Substitutions in a minibinder designed against a bacterial MSMEG_6728 family protein

Target sequence: MPVRGLEVPRCAVLRCVLGQGRRIRRPLMQTFLPFEDFVETARCLDSRRLGKQRVEVLQIYNTLTSDSRWRNHPAVLMWRGHEWWLLYYGSEICAEWRARGYRDSLLRRFLDHIDEMKAEVPSPPPWLGIVELHSSHRANLIRKLPEHYGLLGWTEEPMTGYYWPVRKA

Starting binder sequence (75 residues): MEEERKEAEEAAKEYVKTVKELYKEGLMTEEEAKEYFKLLKWIVDTFAYRIIKMPIRLILRLMKEKAEERRKERQ

Computed backbone of the complex, before any changes:
């Protein structure tokens, strides 16, 4: 049975999947953490980043639970062993997305994964609350969208780098 | 700090209130309520004040989602 989309490859999305997937499709994974508090973090993100963040959390989680070539990405390494906290982070991102009136199917999936763990609340990631980490995320967000993040009263200068809490392998 | 302790106390109060409401409403069993109170005590005893509110918020969301599923099953 022919699939209509595969027979007529003319849109940019299909071209990205078939011809450019090796480079254009590689994940640009980051979990934005301008604050330690996940609710405060979600509330300050612009809607575009908030929406994409939901998908990026899923990508990181799937990478942590599979044998992916992305398993050594810094965003994956920072959450390794902290899957409960990653899914919690994702749930707050999804909750804010819904609060803004957008549709979401990921909140339920994240909560189901947490429930399946059937574990005591694990220790938080040791990097959570490190001032330099959260400050570098604020600085990077100001660089990415100064007309939004530059108006939030944050004192950081724009920057392109991140504090990554994991040792390089 | 005093602010972090107040936030932790407020989160714990909301947790207790929610468990009692769901139990009274028939959306949570007695055994589940007992386990949630045991979990709350463990969280309060285990984590720093600045952290306590975070797992409480998530567990509140989980218990509310389960309660909503049970409401729908009543129809």
């Amino acid at each position: 049975m022919p699939v209509r989309g595969l027979e007529v490859p003319r849109c940019a999305v299909l071209r990205c999947v078939l011809g450019q997937g090796r480079r254009i499709r590689r994940p640009l994974m980051q979990t934005f953490l301008p604050f330690e508090d996940f609710v405060e973090t979600a509330r300050c993100l612009d809607s575009r980043r908030l929406g994409k963040q939901r998908v990026e959390v899923l990508q990181i989680y799937n990478t942590l639970t599979s044998d992916s070539r992305w398993r050594n990405h810094p965003a994956v390494l920072m959450w390794r062993g902290h899957e409960w906290w990653l899914l919690y982070y994702g749930s707050e991102i999804c909750a804010e997305w819904r609060a803004r009136g957008y549709r979401d199917s990921l909140l339920r999936r994240f909560l189901d994964h947490i429930d399946e763990m059937k574990a005591e609340v694990p220790s938080p990631p040791p990097w959570l609350g490190i001032v330099e980490l959260h400050s570098s995320h604020r600085a990077n967000l100001i660089r990415k969208l100064p007309e939004h993040y530059g108006l939030l009263g944050w004192t950081e200068e724009p920057m392109t780098g991140y504090y990554w809490p994991v040792r390089k392998a | 700090m005093e602010e972090e302790r107040k936030e932790a106390e407020e989160a714990a109060k909301e947790y207790v209130k929610t468990v009692k409401e769901l139990y009274k409403e028939g959306l949570m069993t007695e055994e589940e309520a007992k386990e949630y109170f045991k979990l709350l005590k463990w969280i309060v005893d285990t984590f720093a004040y600045r952290i306590i509110k975070m797992p409480i918020r998530l567990i509140l969301r989980l218990m509310k989602e389960k309660a909503e599923e049970r409401r729908k099953e009543r129809q």

The target site combined a hydrophobic surface (Trp84, Trp85, Tyr88, Leu111, Ile114), a loop around Val121, and acidic residues (Glu36, Asp37, Glu92, Asp115). The binder lay against it mainly through helix 3, aided by helix 2 and the intervening loop. All structures and binding effects were computed from modelled interfaces, not measured. Substituted residues always belong to the binder, and their contact partners to the target.

Design 1. Engineered into the starting binder, Arg50 to Leu, Leu58 to Ala and Glu65 to Asn greatly loosened predicted binding. Leu50 could not keep the salt bridge to Glu36, Ala58 gave up Ile114 for Trp85, and Asn65 left Leu111. The binder shifted, and no single cause could be isolated.

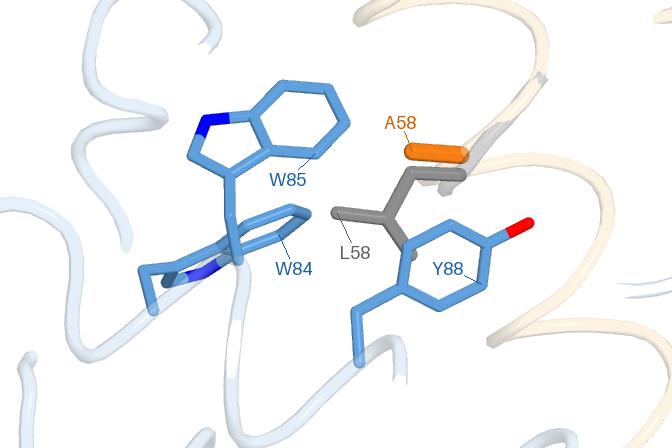
Leu58 to Ala, overlaid near target Trp84, Trp85 and Tyr88, with the old side chain gray, the new orange and target residues blue. Here and below, any dashes link polar atoms that lie close in one sampled model; only those that persist from model to model count as bonds in the text.

Design 2. Introduced into the running best, Pro55 to Ala, Arg61 to Lys and Leu62 to Gln produced a large predicted loss in binding. No reliable placement emerged. Pro55 had touched Val121, Arg61 had paired with Glu92, and Leu62 had covered Leu111, a nonpolar partner perhaps ill suited to glutamine.

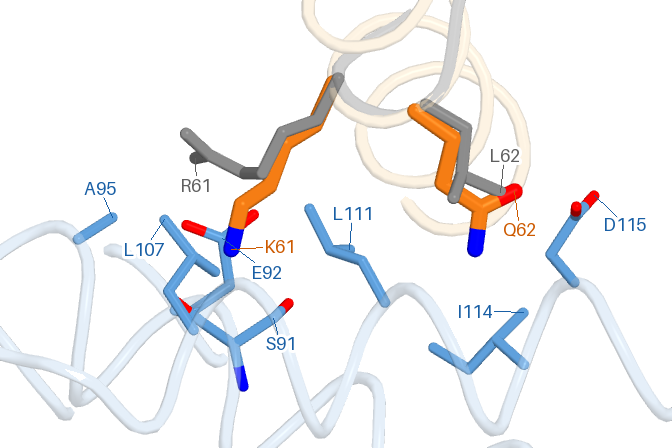
Leu62 to Gln and Arg61 to Lys, overlaid near target Glu92, Leu111 and Ile114.

Design 3. Trp42 to Tyr, Phe47 to Leu and Arg61 to Tyr, when placed in the running best, shifted predicted binding very unfavorably. The binder's position became uncertain. Two aromatic side chains on the Val121 loop had been made smaller, and the charge facing Glu92 removed.

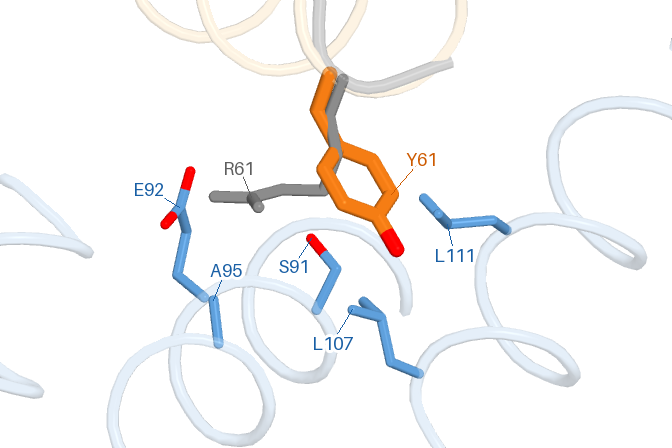
Arg61 to Tyr, overlaid near target Glu92 and Leu111.

Design 4. With Leu39 to Ile, Arg50 to Asn and Ile51 to Phe, binding was expected to be much poorer. No dependable complex was modelled. Leu39 had only grazed Val121, whereas Ile51 had rested on Trp85 and Pro124. Short, neutral asparagine could not reproduce Arg50's salt bridge to Glu36, which may have contributed.

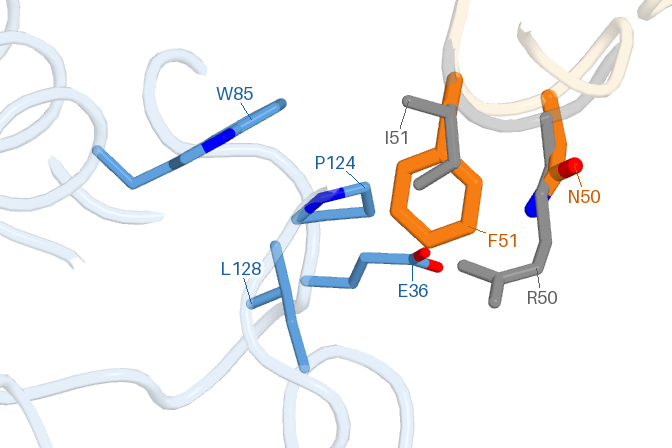
Ile51 to Phe and Arg50 to Asn near target Glu36, Trp85 and Pro124.

Design 5. Pro55 to Ile with Leu62 to Val was predicted to bind far more loosely than the running best. Ile55 added Trp85 to its Val121 contact, but the shorter Val62 scarcely reached Leu111. Binder Met54 also lost Trp85 and Leu128, suggesting poorer seating on the hydrophobic surface.

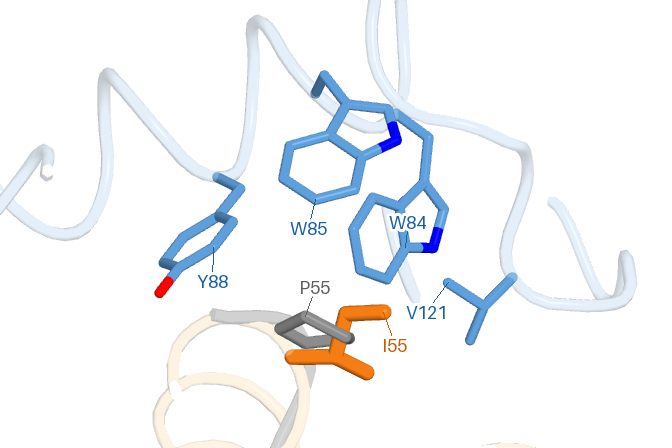
Pro55 to Ile near target Trp85 and Val121.

Design 6. Following Leu39 to Val and Arg61 to Lys, the binder was expected to bind much less tightly. It found no convincing position. Lysine kept the charge but lacked arginine's reach and branched tip, possibly weakening the pairing with Glu92. Leu39's marginal contact offered little explanation, although its replacement could equally have been responsible.

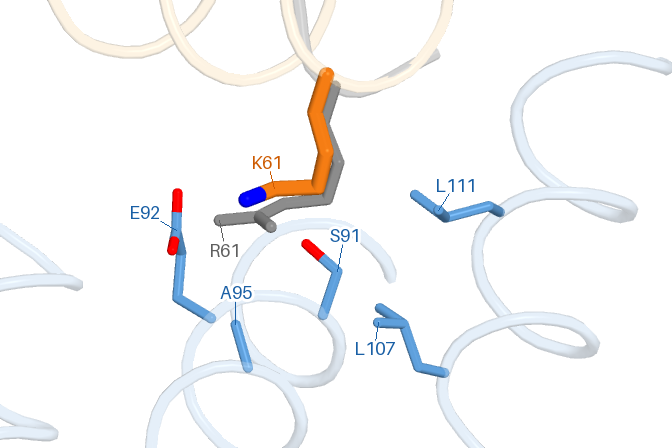
Arg61 to Lys near target Glu92 and Leu111.

Design 7. Engineered into the running best, Leu58 to Ala and Glu69 to Lys tightened predicted binding, and both were carried forward. Ala58 retained Trp84 and Tyr88 while releasing Ile114. Glu69 had made no lasting contact, whereas Lys69 formed a salt bridge with Asp112, despite lying against the like-charged Arg108. That bridge plausibly helped, though neither substitution was tested alone.

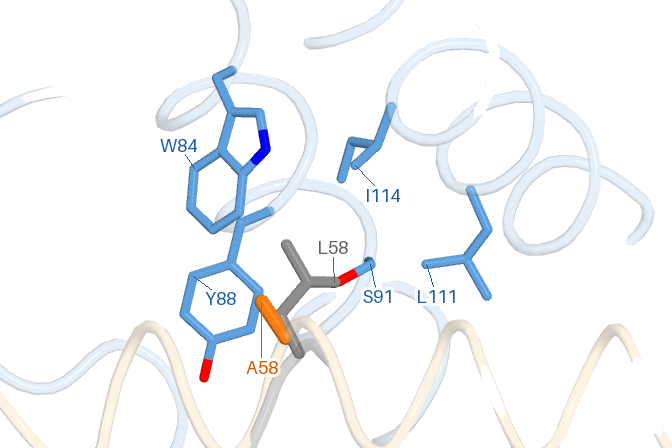
Leu58 to Ala near target Trp84, Tyr88 and Ile114.

Design 8. Introduced into the new running best, Pro55 to Ile, Arg61 to Met and Leu62 to Val produced no net change in predicted binding and were not kept. Met61 traded the Glu92 salt bridge for packing against Tyr88 and Ser91, Ile55 reached Trp85, and Val62 added Ile114. The costly pair from design 5 was thus tolerated in different surroundings.

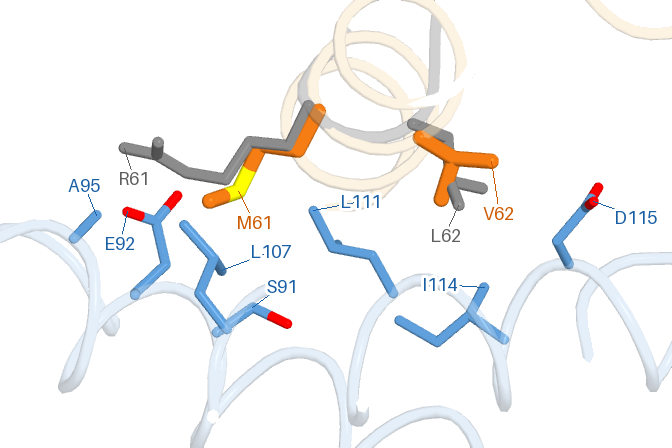
Arg61 to Met and Leu62 to Val near target Ser91, Glu92, Leu111 and Ile114.

Design 9. Leu62 to Gln and Glu65 to Ile, when placed in the running best, moved predicted binding sharply downward. Gln62 hydrogen-bonded to the Leu111 backbone but put a polar group against nonpolar Leu111 and Ile114. Ile65 forfeited the salt bridge Glu65 had by then formed with Arg108, and binder Lys69 lost Asp112. These changes probably outweighed the new bond.

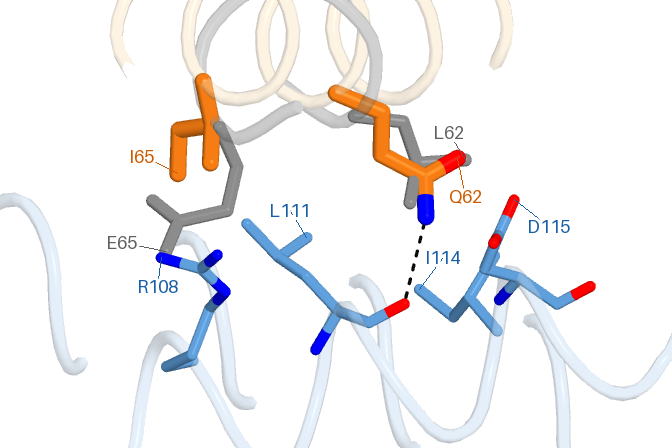
Leu62 to Gln and Glu65 to Ile near target Arg108, Leu111 and Ile114.

Design 10. With Lys53 to Gly and Pro55 to Ala, computed binding was far poorer. The model could not place the binder confidently. Glycine removed the side chain that had paired with Asp37 and may have destabilized helix 3, while alanine offered Val121 less surface than proline.

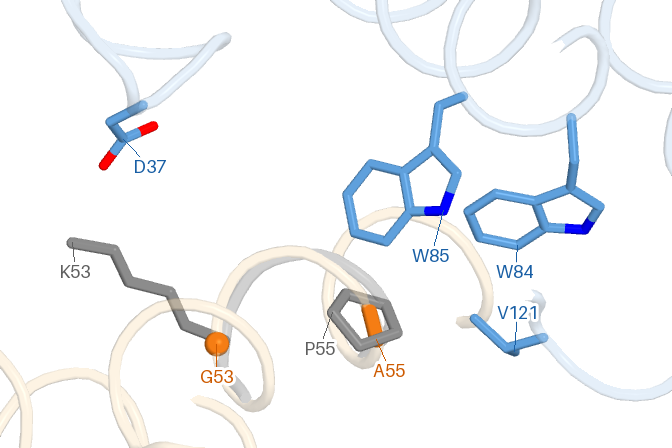
Pro55 to Ala and Lys53 to Gly, overlaid near target Asp37 and Val121.

Design 11. Tyr49 to Ala, Leu62 to Val and Glu65 to Asn were together predicted to bind more tightly, and this design became the running best. Asn65 exchanged the Arg108 salt bridge for a hydrogen bond to Asp112, an acid likely better suited to an amide than to glutamate. Val62 moved from Leu111 to Ile114, and binder Lys69 drew clear of Arg108. Position 49 made no persistent contact before or after. Individual contributions remained unresolved.

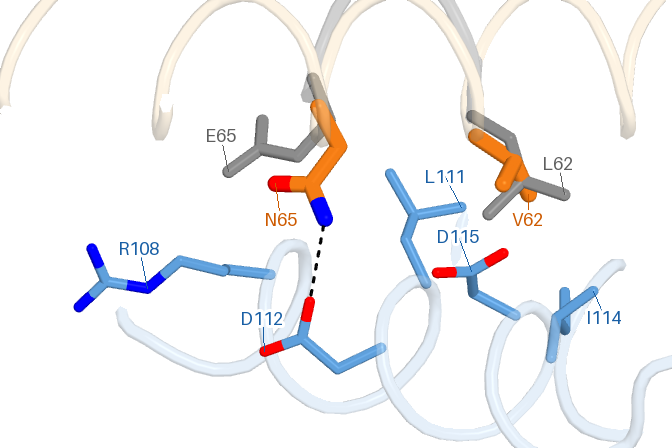
Glu65 to Asn and Leu62 to Val near target Arg108, Asp112 and Ile114.

Design 12. Following Ile52 to Arg and Arg61 to Met, the binder was expected to bind about as tightly as the running best, which was retained. Neither residue at 52 engaged the target. Met61 lost the salt bridge but lay along Ser91, Glu92 and Leu111, suggesting again that a long, flexible side chain could compensate through packing.

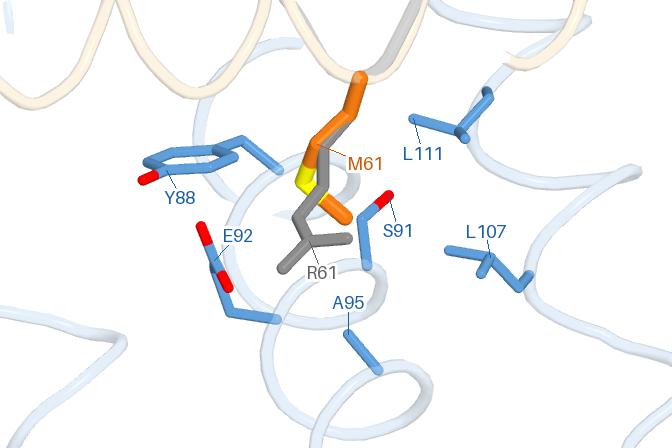
Arg61 to Met near target Ser91, Glu92 and Leu111.

Design 13. Engineered into the running best, Leu39 to Val, Pro55 to Met and Lys69 to Met loosened predicted binding. Met69 touched Arg108 and Leu111 but could not pair with Asp112. Val39 met Ala119, and Met55 extended to Ser123 and Pro124. The binder shifted, with its Ile43 and Phe47 leaving Val121, so the new packing apparently failed to repay the losses.

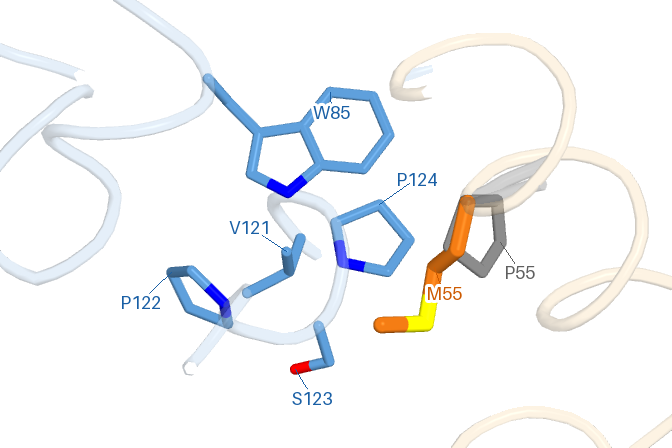
Pro55 to Met, overlaid near target Val121, Ser123 and Pro124.

Design 14. Introduced into the running best, Ala11 to Gly and Pro55 to Ile left predicted binding essentially unchanged and were not adopted. Position 11, in helix 1, lay outside the interface. Ile55 gained Trp84 and Trp85, but binder Trp42, Ile43 and Phe47 lost contacts with Glu120 or Val121, possibly an even trade.

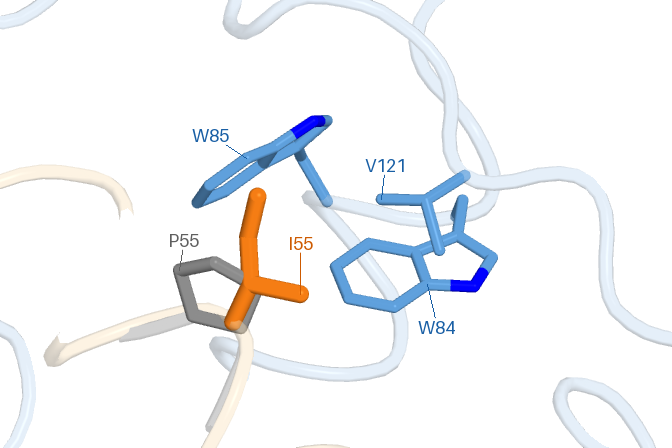
Pro55 to Ile near target Trp84, Trp85 and Val121.

Design 15. Ile51 to Tyr, Lys53 to His and Ala58 to Tyr, when placed in the running best, shifted predicted binding strongly for the worse. No trustworthy arrangement resulted. Ile51 and Lys53 had lain against Glu36 and Asp37, and histidine offered less positive charge there. Tyrosine may also have been too bulky where Ala58 met Trp84 and Tyr88.

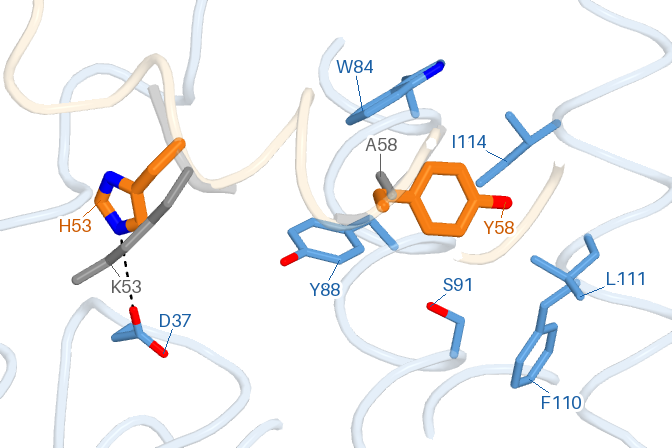
Ala58 to Tyr and Lys53 to His near target Asp37, Trp84 and Tyr88.

Design 16. With Met54 to Phe and Pro55 to Arg, binding was expected to be much poorer. The binder docked differently: Phe54 left Phe38, Trp85 and Leu128 for Trp84, Leu111 and Ile114, while Arg55 abandoned Val121 to pair with Glu92. A rigid ring and a charge apparently did not fit the original arrangement.

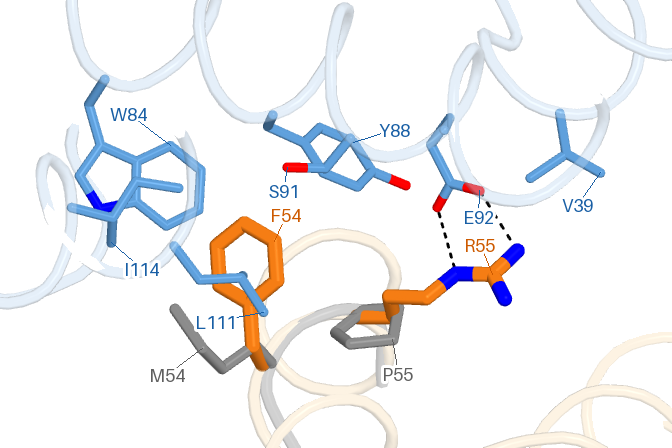
Met54 to Phe and Pro55 to Arg, overlaid near target Trp84, Glu92 and Leu111.

Design 17. Met54 to Ile, Arg57 to Val and Asn65 to Glu were predicted to bind far more loosely than the running best. The complex could not be modelled with confidence. Branched isoleucine may not have matched methionine's reach among Phe38, Trp85, Tyr88 and Leu128. Valine could not replace Arg57's salt bridge to Asp37, and glutamate returned a negative charge beside Asp112.

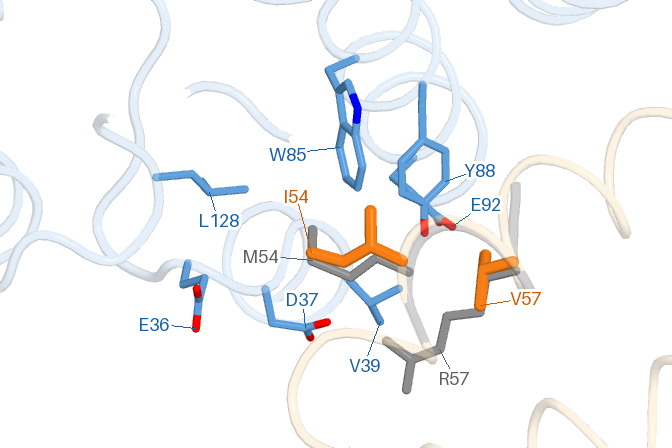
Met54 to Ile and Arg57 to Val, overlaid near target Asp37, Trp85 and Tyr88.

Design 11 was the best overall, with predicted binding far better than at the start. It carried Tyr49 to Ala, Leu58 to Ala, Leu62 to Val, Glu65 to Asn and Glu69 to Lys.

Final binder sequence: MEEERKEAEEAAKEYVKTVKELYKEGLMTEEEAKEYFKLLKWIVDTFAARIIKMPIRAILRVMKNKAEKRRKERQ

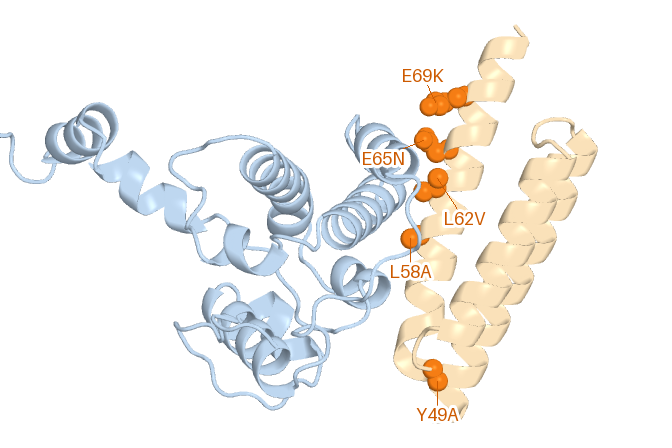
The final complex, with the target pale blue, the binder pale orange and substituted side chains as orange spheres.

The predictions favored a nonpolar center on helix 3: flexible Met54 among target Phe38, Trp85, Tyr88 and Leu128, small Ala58 against Trp84 and Tyr88, and Val62 against Ile114. Binder Trp42, Ile43, Phe47 and Pro55 covered the Val121 loop. Around this center, the favored design met the target's acids with positive charges: Arg50 at Glu36, Lys53 and Arg57 at Asp37, Arg61 at Glu92, Lys66 at Asp115 and Lys69 at Asp112, which also bonded to neutral Asn65. Methionine at 61 and, in some backgrounds, isoleucine at 55 were tolerated without gain.

Because substitutions were always combined, the cautions applied to groups of changes. The predictions disfavored designs that replaced binder Leu39 or Met54, removed the charge at 50, 53 or 57, or carried alanine or arginine at 55, tyrosine at 58, lysine or tyrosine at 61, glutamine at 62 or methionine at 69.